Edits to an antibody Fv against FliS

The target is the flagellar export chaperone FliS from Rhodospirillales.

Target sequence: MQHGDRTMPLTATAAFRSEVTRARPTRVVVMLYDEAIISLTAAIEAMEQNEIEERCNRVNVVTEIIATLHLSLDLESGGEIADQLGALYRFILGQLIRVNIHSDVAGTAKIIDLLTPLRDAWDEVDRRVADGEDSTAVETTVLSRLKAAGFRLNIHAA

Starting Fv, numbered sequentially along each chain: VH: EVQLVQSGAEVKKPGSSVKVSCKASGGTAIRLGISWVRQAPGQGLEWMGAIRPIYDTTNYAQKFQGRVTITADESTSTAYMELSSLRSEDTAVYYCARIITWPSPFFYWGQGTLVTVSS VL: NFMLTQPHSVSESPGKTVTISCTRSSGSITSNSVQWYQQRPGSAPTTVIYEGSMRPSGVPDRFSGSIDSSSNSASLTISGLKTEDEADYYCQSYDRSAGARIFGGGTKLTVL

Structure prediction before any mutation:
């Protein structure tokens, strides 16, 4: 049984929290990824404007989101994919500390680029579940494909 | 603060090529990437393509595939867009914009380079 | 690719509120980041809203953005309209499969 959609960051706005409580579980995961990407983008702007408090606040929001995603993993029954996502989330948590200390724009952009293919994979899962496909089968298929690509699909120049 | 400075206006004949430069200063230089967007007179914005040196990737809009080449020289912090086989419809202002990540907005734009293609 | 459709023009009086729509033709708008750019004549565009609703540093809080999943659209709302807000406005989103940025056709805002 998944509990991921019931644990959200304390810093999320009331409007965001209300929307999350109405969404299906796979949609909640996409919403959390989107909020993390949004907050990291704002952190980069703060870094470039030398706005230290805003930077720290935005990185803290992302840290809460990634910790929530990490805690929501079913490591006992999720198999190798859950193990690898767990390792990736722990890596990202470490990188968030480093980029915040150093005000590292390029390092922060790399974190967004790691999250983006995961977000797109979960969005595909959510669309297919919304269309009536079995959640577990779709997750296995989509996330196995992303894992085979080394979690690097969809790193576009745009 | 990041700044993008583009090369000056150009007048070209049909069938020729143009190469526009975009020099990045301040901030993270050109390593995160540069995107190119054009705007024909009285028209909207049109994405042409981009380069991200950090991943050694380029990507072009389908409309320009085969005619556009985007390159970067990190040592001079300069990106280039070359458009070949010019037609009158290629008359436009050409902008560069700095990429932070592929899903991010363009926070920093060059001043634009007018390219006029006429006989 | 999909299209982003904006009204060609909108107008409103100073002090009033205007809303500019941006409707996505296929695929869900909630699956993509939406950016809004302001362009004054003779100038490069500037970002006024990113990621659907975020304001860059220096953009007044009378600019706001929203997403409406039921109509598959994004909206830019400008309250307390000022004459300096007269500009062209573009929405922008992503064709994630092609790795491309897609701009709306643009909206000319006139402040009368």
């Amino acid at each position: 049984m998944q509990h991921g959609d019931r644990t959200m960051p304390l810093t999320a706005t009331a409007a965001f929290r209300s929307e999350v409580t109405r969404a299906r579980p796979t949609r909640v995961v996409v919403m959390l990824y989107d909020e993390a990407i949004i907050s990291l983008t704002a952190a980069i702007e703060a870094m470039e404007q030398n706005e230290i408090e805003e930077r720290c606040n935005r990185v803290n929001v992302v840290t809460e989101i990634i910790a929530t995603l990490h805690l929501s993993l079913d490591l006992e029954s999720g198999g190798e994919i859950a193990d690898q996502l767990g390792a990736l989330y722990r890596f990202i948590l470490g990188q968030l500390i480093r980029v915040n200390i150093h005000s590292d724009v390029a390092g922060t952009a790399k974190i967004i680029d790691l999250l983006t293919p995961l977000r797109d994979a979960w969005d595909e899962v959510d669309r297919r579940v919304a269309d009536g496909e079995d959640s577990t089968a779709v997750e296995t298929t989509v996330l196995s494909r992303l894992k085979a690509a080394g979690f690097r699909l969809n790193i576009h120049a745009a | 603060e990041v700044q993008l400075v583009q090369s000056g206006a150009e007048v070209k004949k049909p069938g020729s090529s143009v190469k526009v430069s975009c020099k990045a200063s301040g901030g993270t230089a050109i390593r995160l990437g540069i995107s190119w967007v054009r705007q024909a007179p009285g028209q909207g914005l049109e994405w042409m393509g981009a380069i991200r040196p950090i991943y050694d990737t380029t990507n072009y809009a389908q409309k320009f595939q085969g005619r556009v080449t985007i390159t970067a020289d990190e040592s001079t912090s300069t990106a280039y867009m070359e458009l070949s086989s010019l037609r009158s419809e290629d008359t436009a202002v050409y902008y560069c914009a700095r990429i932070i990540t592929w899903p991010s907005p363009f926070f920093y734009w060059g001043q634009g380079t007018l390219v006029t293609v006429s006989s | 690719n999909f299209m982003l459709t904006q009204p060609h023009s909108v107008s409103e009086s100073p002090g009033k509120t205007v809303t500019i729509s941006c409707t996505r033709s296929s695929g869900s708008i909630t699956s993509n980041s939406v950016q809004w750019y302001q362009q004054r004549p003779g100038s490069a565009p500037t970002t006024v809203i990113y990621e659907g609703s975020m304001r860059p540093s220096g953009v007044p809080d009378r600019f706001s953005g929203s997403i409406d999943s039921s109509s598959n659209s994004a909206s830019l709302t400008i309250s307390g309209l000022k004459t300096e807000d007269e500009a062209d406005y573009y929405c922008q989103s992503y064709d994630r499969s092609a790795g491309a940025r897609i701009f709306g056709g643009g909206t000319k805002l006139t402040v009368l």

All structures and binding effects described here are predicted by computation, and none is measured.

1. The starting design, the first baseline, receives heavy Y to D at position 55 (CDR-H2) and light R to P at position 101 (CDR-L3). The pair is predicted to be strongly deleterious. In the baseline, heavy Y55 hydrogen-bonds to target D113, and light R101 to the backbone of target A158. The variant cannot be placed reliably. Aspartate may repel target D113, and proline cannot donate a hydrogen bond, so either edit could be responsible.

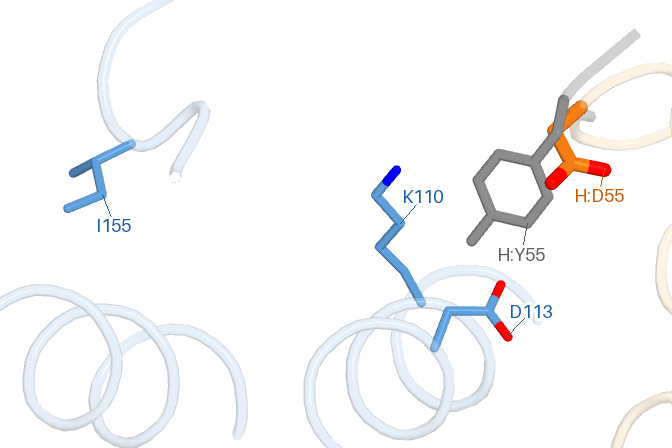
Heavy Y to D at position 55 is shown near target K110, D113 and I155, with the old side chain gray, the new one orange and target residues blue. These views use one predicted model apiece and draw its polar contacts as dashes; some don't hold up in repeat predictions, and the text doesn't count them.

2. Heavy T to S at position 28 (CDR-H1) is paired with light N to D at position 32 (CDR-L1). The variant comes out far behind in the prediction. Heavy T28 only grazes target V105 and A106, and light N32 has no consistent partner. These sparse contacts do not explain why the variant loses its defined binding mode.

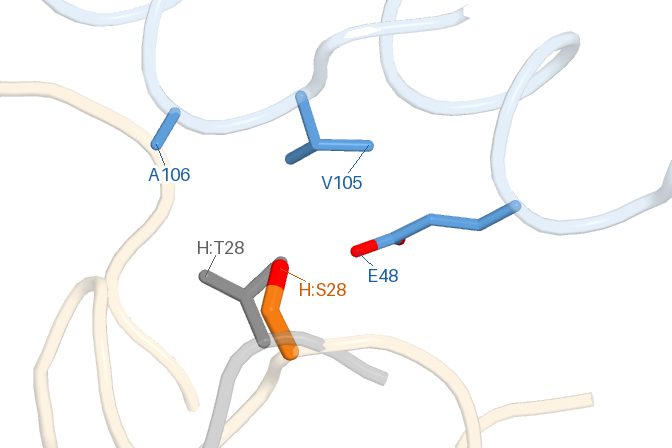
Heavy T to S at position 28, with target E48, V105 and A106.

3. With heavy R to H at position 52 (CDR-H2) and heavy Y to F at position 108 (CDR-H3), the Fv is expected to be a much weaker binder. Heavy R52 forms a salt bridge with target D113, and heavy Y108 hydrogen-bonds to target E48. The new complex is uncertain, but both links are plausibly lost: histidine is shorter and mostly neutral, and phenylalanine lacks the hydroxyl.

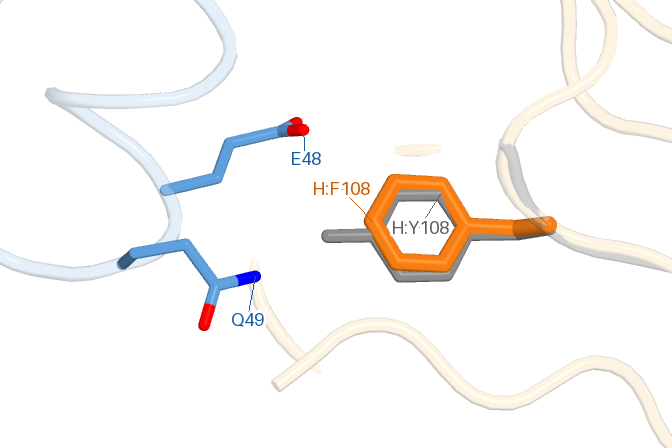
Heavy Y to F at position 108, overlaid on the baseline pose beside target E48 and Q49.

4. The edits are heavy N to V at position 59 (CDR-H2) and light S to H at position 57 (CDR-L2). Together they are predicted to be beneficial, and both enter the baseline. Heavy N59 hydrogen-bonds to the backbone of target A157, whereas the nonpolar valine rests against target A158. Heavy W47 loses its bond to the A158 backbone. Light H57 keeps serine's backbone hydrogen bond to target E45. The contacts offer no clear reason for the gain, and this trial cannot assign it to either edit.

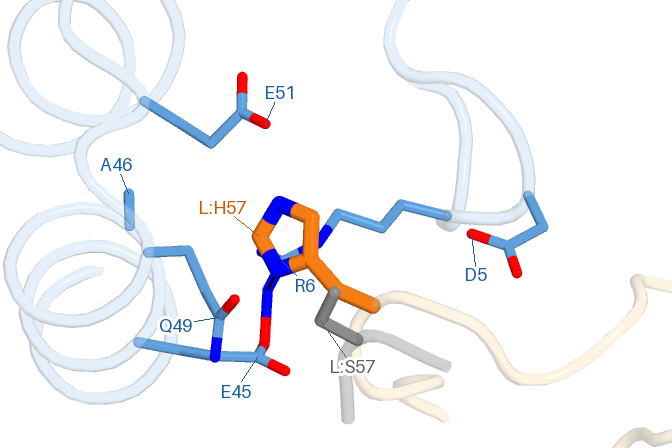
Light S to H at position 57, with target E45, A46, Q49 and E51.

5. Heavy Y to T at position 55 is combined with heavy P to N at position 105 (CDR-H3). The prediction puts this variant far behind the baseline. Heavy Y55 bonds to target D113 and lies against target H156, while heavy P105 just brushes target T41. No dependable complex emerges. Threonine keeps a hydroxyl but may be too short to reach, although the two edits are confounded.

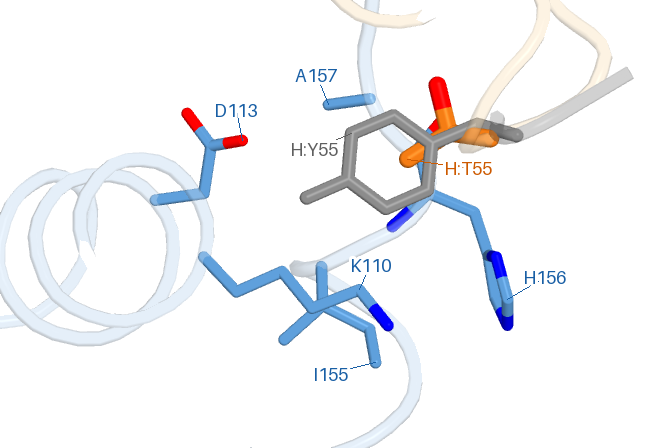
Heavy Y to T at position 55, overlaid on the baseline pose near target K110, D113 and H156.

6. Heavy P to N at position 105, made alone, is predicted to be strongly deleterious. Proline's marginal contact with target T41 hardly explains why the variant has no settled placement. Its ring may instead hold CDR-H3 in a shape that fits the target. This edit could account for trial 5 by itself, leaving the effect of heavy T55 unknown.

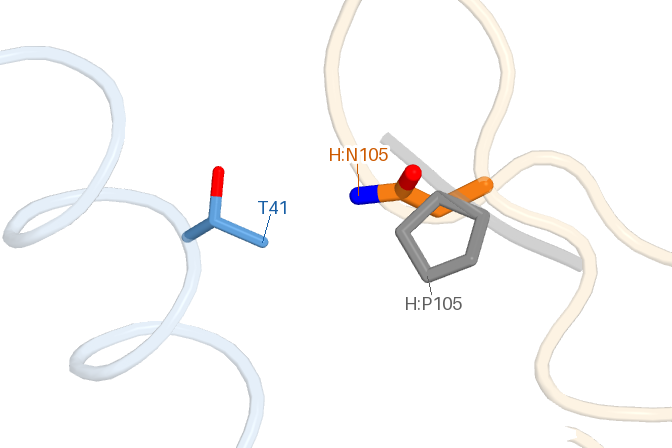
Heavy P to N at position 105, overlaid on the baseline pose beside target T41.

7. Light M to W at position 54 (CDR-L2) is expected to give a much weaker binder. Methionine lies against I38 on a target helix, while the tryptophan variant has no trustworthy pose. A flexible, nonpolar side chain may fit this spot in a way that a bulky, rigid indole cannot.

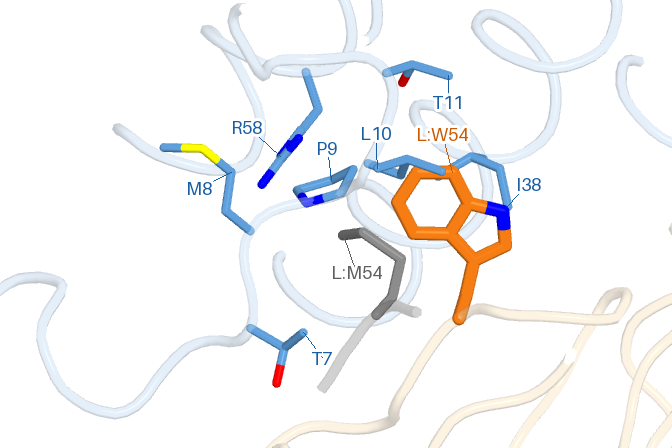
Light M to W at position 54, with target residues including L10, I38 and R58.

8. The edit is heavy Y to K at position 108, and it comes out behind in the prediction. Tyrosine's hydrogen bond to target E48 disappears, and lysine finds no lasting contact despite its complementary charge. Tyrosine's rigid ring probably positions a donor better than lysine's flexible chain does.

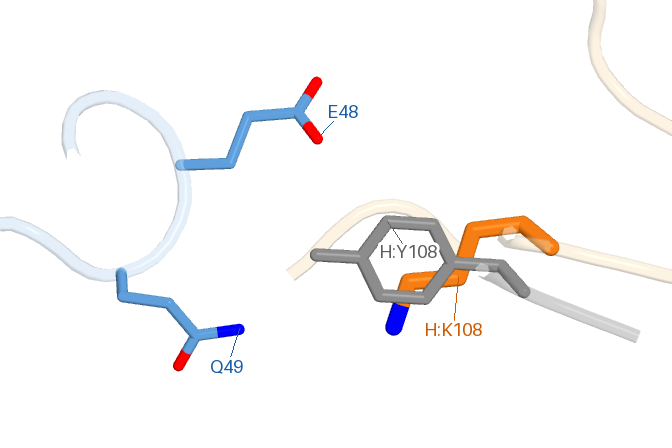
Heavy Y to K at position 108, with target E48 and Q49.

9. Light H to S at position 57 restores the starting residue while keeping heavy V59. It is predicted to be strongly deleterious. The baseline's backbone bond to target E45 gives way to a poorly defined complex. Histidine therefore matters in this background, and heavy V59 alone does not reproduce the gain of trial 4. Serine makes the same bond in the starting design, so that contact does not explain the difference.

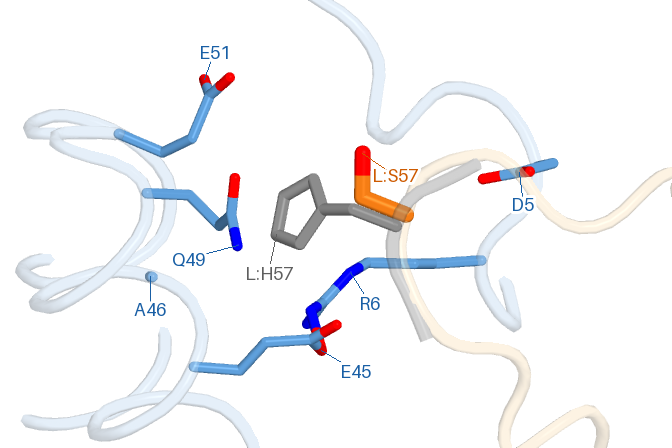
Light H to S at position 57, overlaid on the baseline pose near target E45, A46, Q49 and E51.

10. This trial joins heavy T to Y at position 101 (CDR-H3) with light S to W at position 31 (CDR-L1). A weaker binder is expected. Heavy T101 sits against target A109, I112 and D113, while tyrosine meets target I37 and I112. Light W31 loses serine's backbone bond to target R119 and only skims target D123. The Fv shifts, gaining some contacts but pulling heavy F107 and light Y50 off target T41. Either large ring could be displacing it.

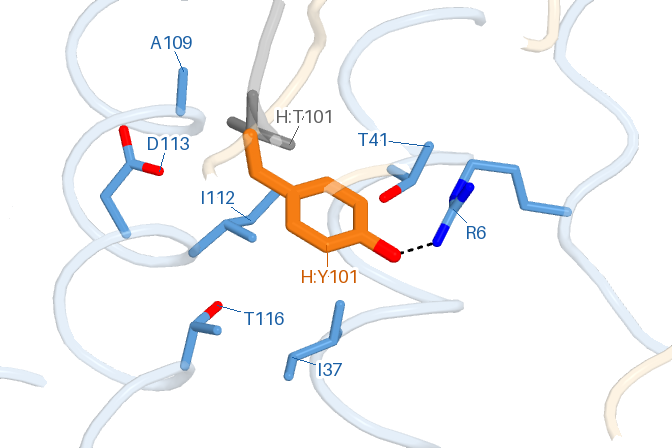
Heavy T to Y at position 101, with target I37, A109, I112 and D113.

11. Heavy I to L at position 100 and heavy Y to H at position 108, both in CDR-H3, come out behind in the prediction. Leucine preserves isoleucine's hydrophobic contact with target I44, but the shorter histidine scarcely reaches target E48. The lost hydrogen bond is a plausible cause, consistent with trial 8, though a cost from leucine is not excluded.

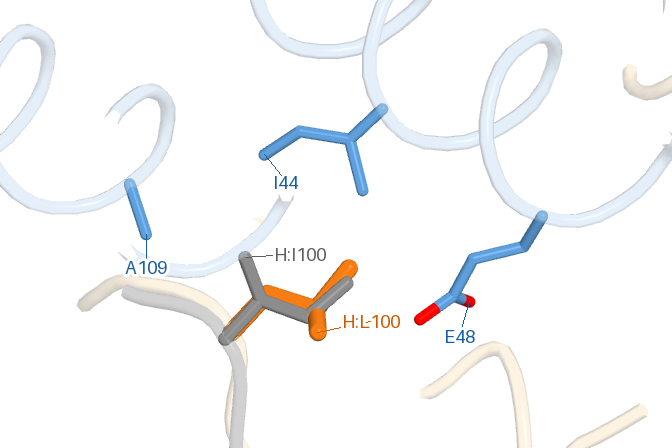
Heavy I to L at position 100, with target I44, E48 and A109.

12. Heavy F to D at position 107 accompanies heavy Y to T at position 108. The predicted effect is strongly deleterious. In the baseline, these CDR-H3 aromatics cover target T41 and hydrogen-bond to target E48, respectively. The variant's placement is unresolved. Smaller side chains probably forfeit both contacts, and aspartate brings negative charge toward an already acidic helix.

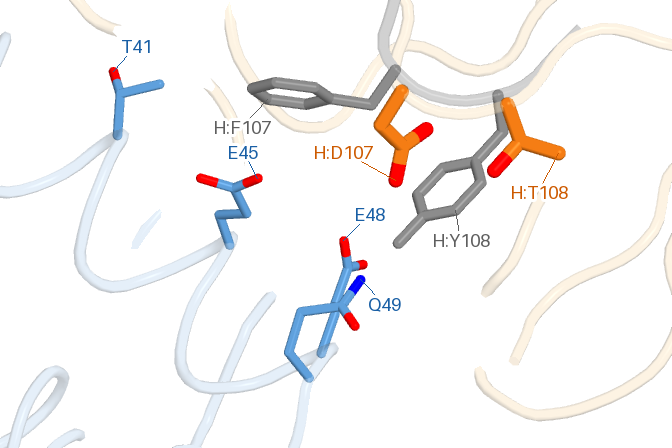
Heavy F to D at position 107 and Y to T at position 108, overlaid on the baseline pose near target T41, E45, E48 and Q49.

13. The edits are heavy Y to D at position 108 and light S to T at position 31. The variant is expected to be a weaker binder. Heavy D108 puts a like charge beside target E48 in place of a hydrogen bond. Light T31 loses the backbone bond to target R119 and only brushes target I38. As the Fv moves, light T30 also releases R119. Repulsion and lost bonds may both contribute.

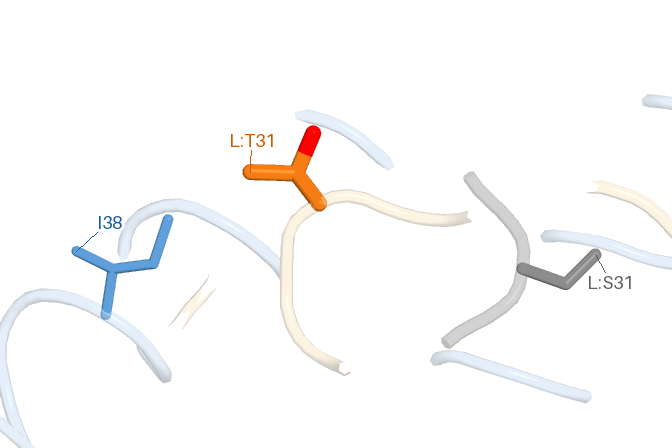
Light S to T at position 31 beside target I38, with the baseline binder overlaid on the new pose.

14. Heavy Y to F at position 55 comes out far behind in the prediction. Tyrosine contacts target D113 and H156, and the phenylalanine variant cannot be positioned with confidence. Only the hydroxyl is removed, which suggests that its hydrogen bond to D113 is important. A need for a donor at the end of a long side chain also fits the aspartate and threonine variants.

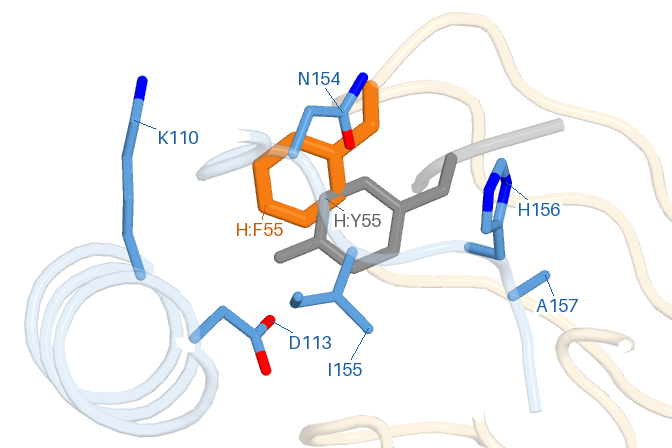
Heavy Y to F at position 55, with target K110, D113 and H156.

15. Light H to I at position 57 comes out ahead in the prediction and joins the baseline. The backbone bond to target E45 persists, and isoleucine adds packing against target E45, A46, Q49 and E51. Its branched hydrocarbon probably suits the alanine and the carbon stretches of those polar side chains. The Fv also shifts: heavy I100 and P105 settle onto target T41, and heavy F107 onto target E45. These gains apparently outweigh the contacts that heavy T101, heavy W102 and light T30 lose with target A109, A158 and R119, respectively.

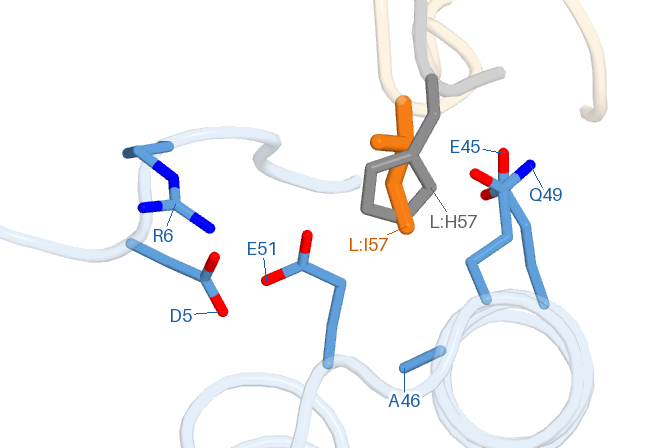
Light H to I at position 57, with target E45, A46, Q49 and E51.

16. Light I to K at position 57 is predicted to be strongly deleterious. Lysine loses both the backbone bond to target E45 and the surrounding packing, touching target H3 instead. In the altered pose, the heavy chain gains contacts with target A157 and A158, but heavy P105 and F107 leave target T41. Although the patch is acidic, close fit seems to count for more than opposite charge.

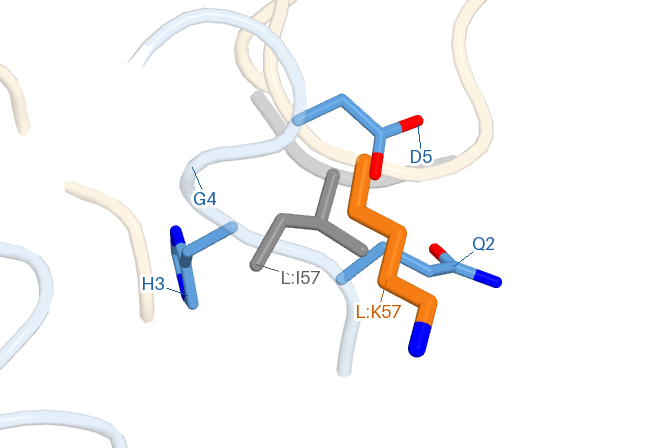
Light I to K at position 57 near target Q2, H3, G4 and D5, with the baseline binder overlaid on the new pose.

The best design is the baseline from trial 15, which carries heavy N to V at position 59 and light S to I at position 57. It comes out far ahead of the start in the prediction, with a confidently modelled interface.

Final sequence: VH: EVQLVQSGAEVKKPGSSVKVSCKASGGTAIRLGISWVRQAPGQGLEWMGAIRPIYDTTVYAQKFQGRVTITADESTSTAYMELSSLRSEDTAVYYCARIITWPSPFFYWGQGTLVTVSS VL: NFMLTQPHSVSESPGKTVTISCTRSSGSITSNSVQWYQQRPGSAPTTVIYEGSMRPIGVPDRFSGSIDSSSNSASLTISGLKTEDEADYYCQSYDRSAGARIFGGGTKLTVL

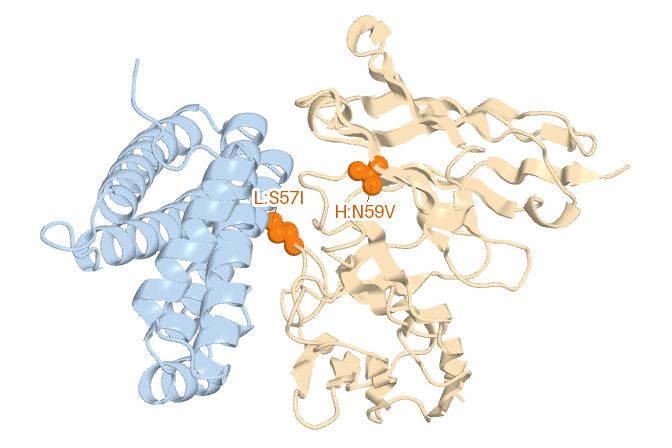
The whole final complex, with the target pale blue, the binder pale orange and side chains that differ from the start as orange spheres.

The predictions favor a binder that packs closely along the target's helices. Light M54 and E51 meet target I38, while heavy I100, P105 and F107 and light Y50 gather around target T41. Light position 57 does best with isoleucine, which combines a backbone bond to target E45 with nonpolar packing. Heavy L32, I54 and T101 cover target A106, A109, K110 and I112. Heavy V59 is retained, but no benefit of its own is shown.

The target's acidic residues call for well-placed partners: heavy R52 and the hydroxyl of heavy Y55 for D113, heavy R98 for E48, and light R96 for D120. Tyrosine is also favored at heavy position 108, although its bond to target E48 is not among the final design's contacts.

Single edits argue against removing the heavy Y55 hydroxyl, replacing heavy P105 with asparagine, enlarging light M54 to tryptophan, or returning light position 57 to serine. The predictions also disfavor lysine at light 57 and heavy 108, where a nearby target glutamate does not make up for the contacts lost.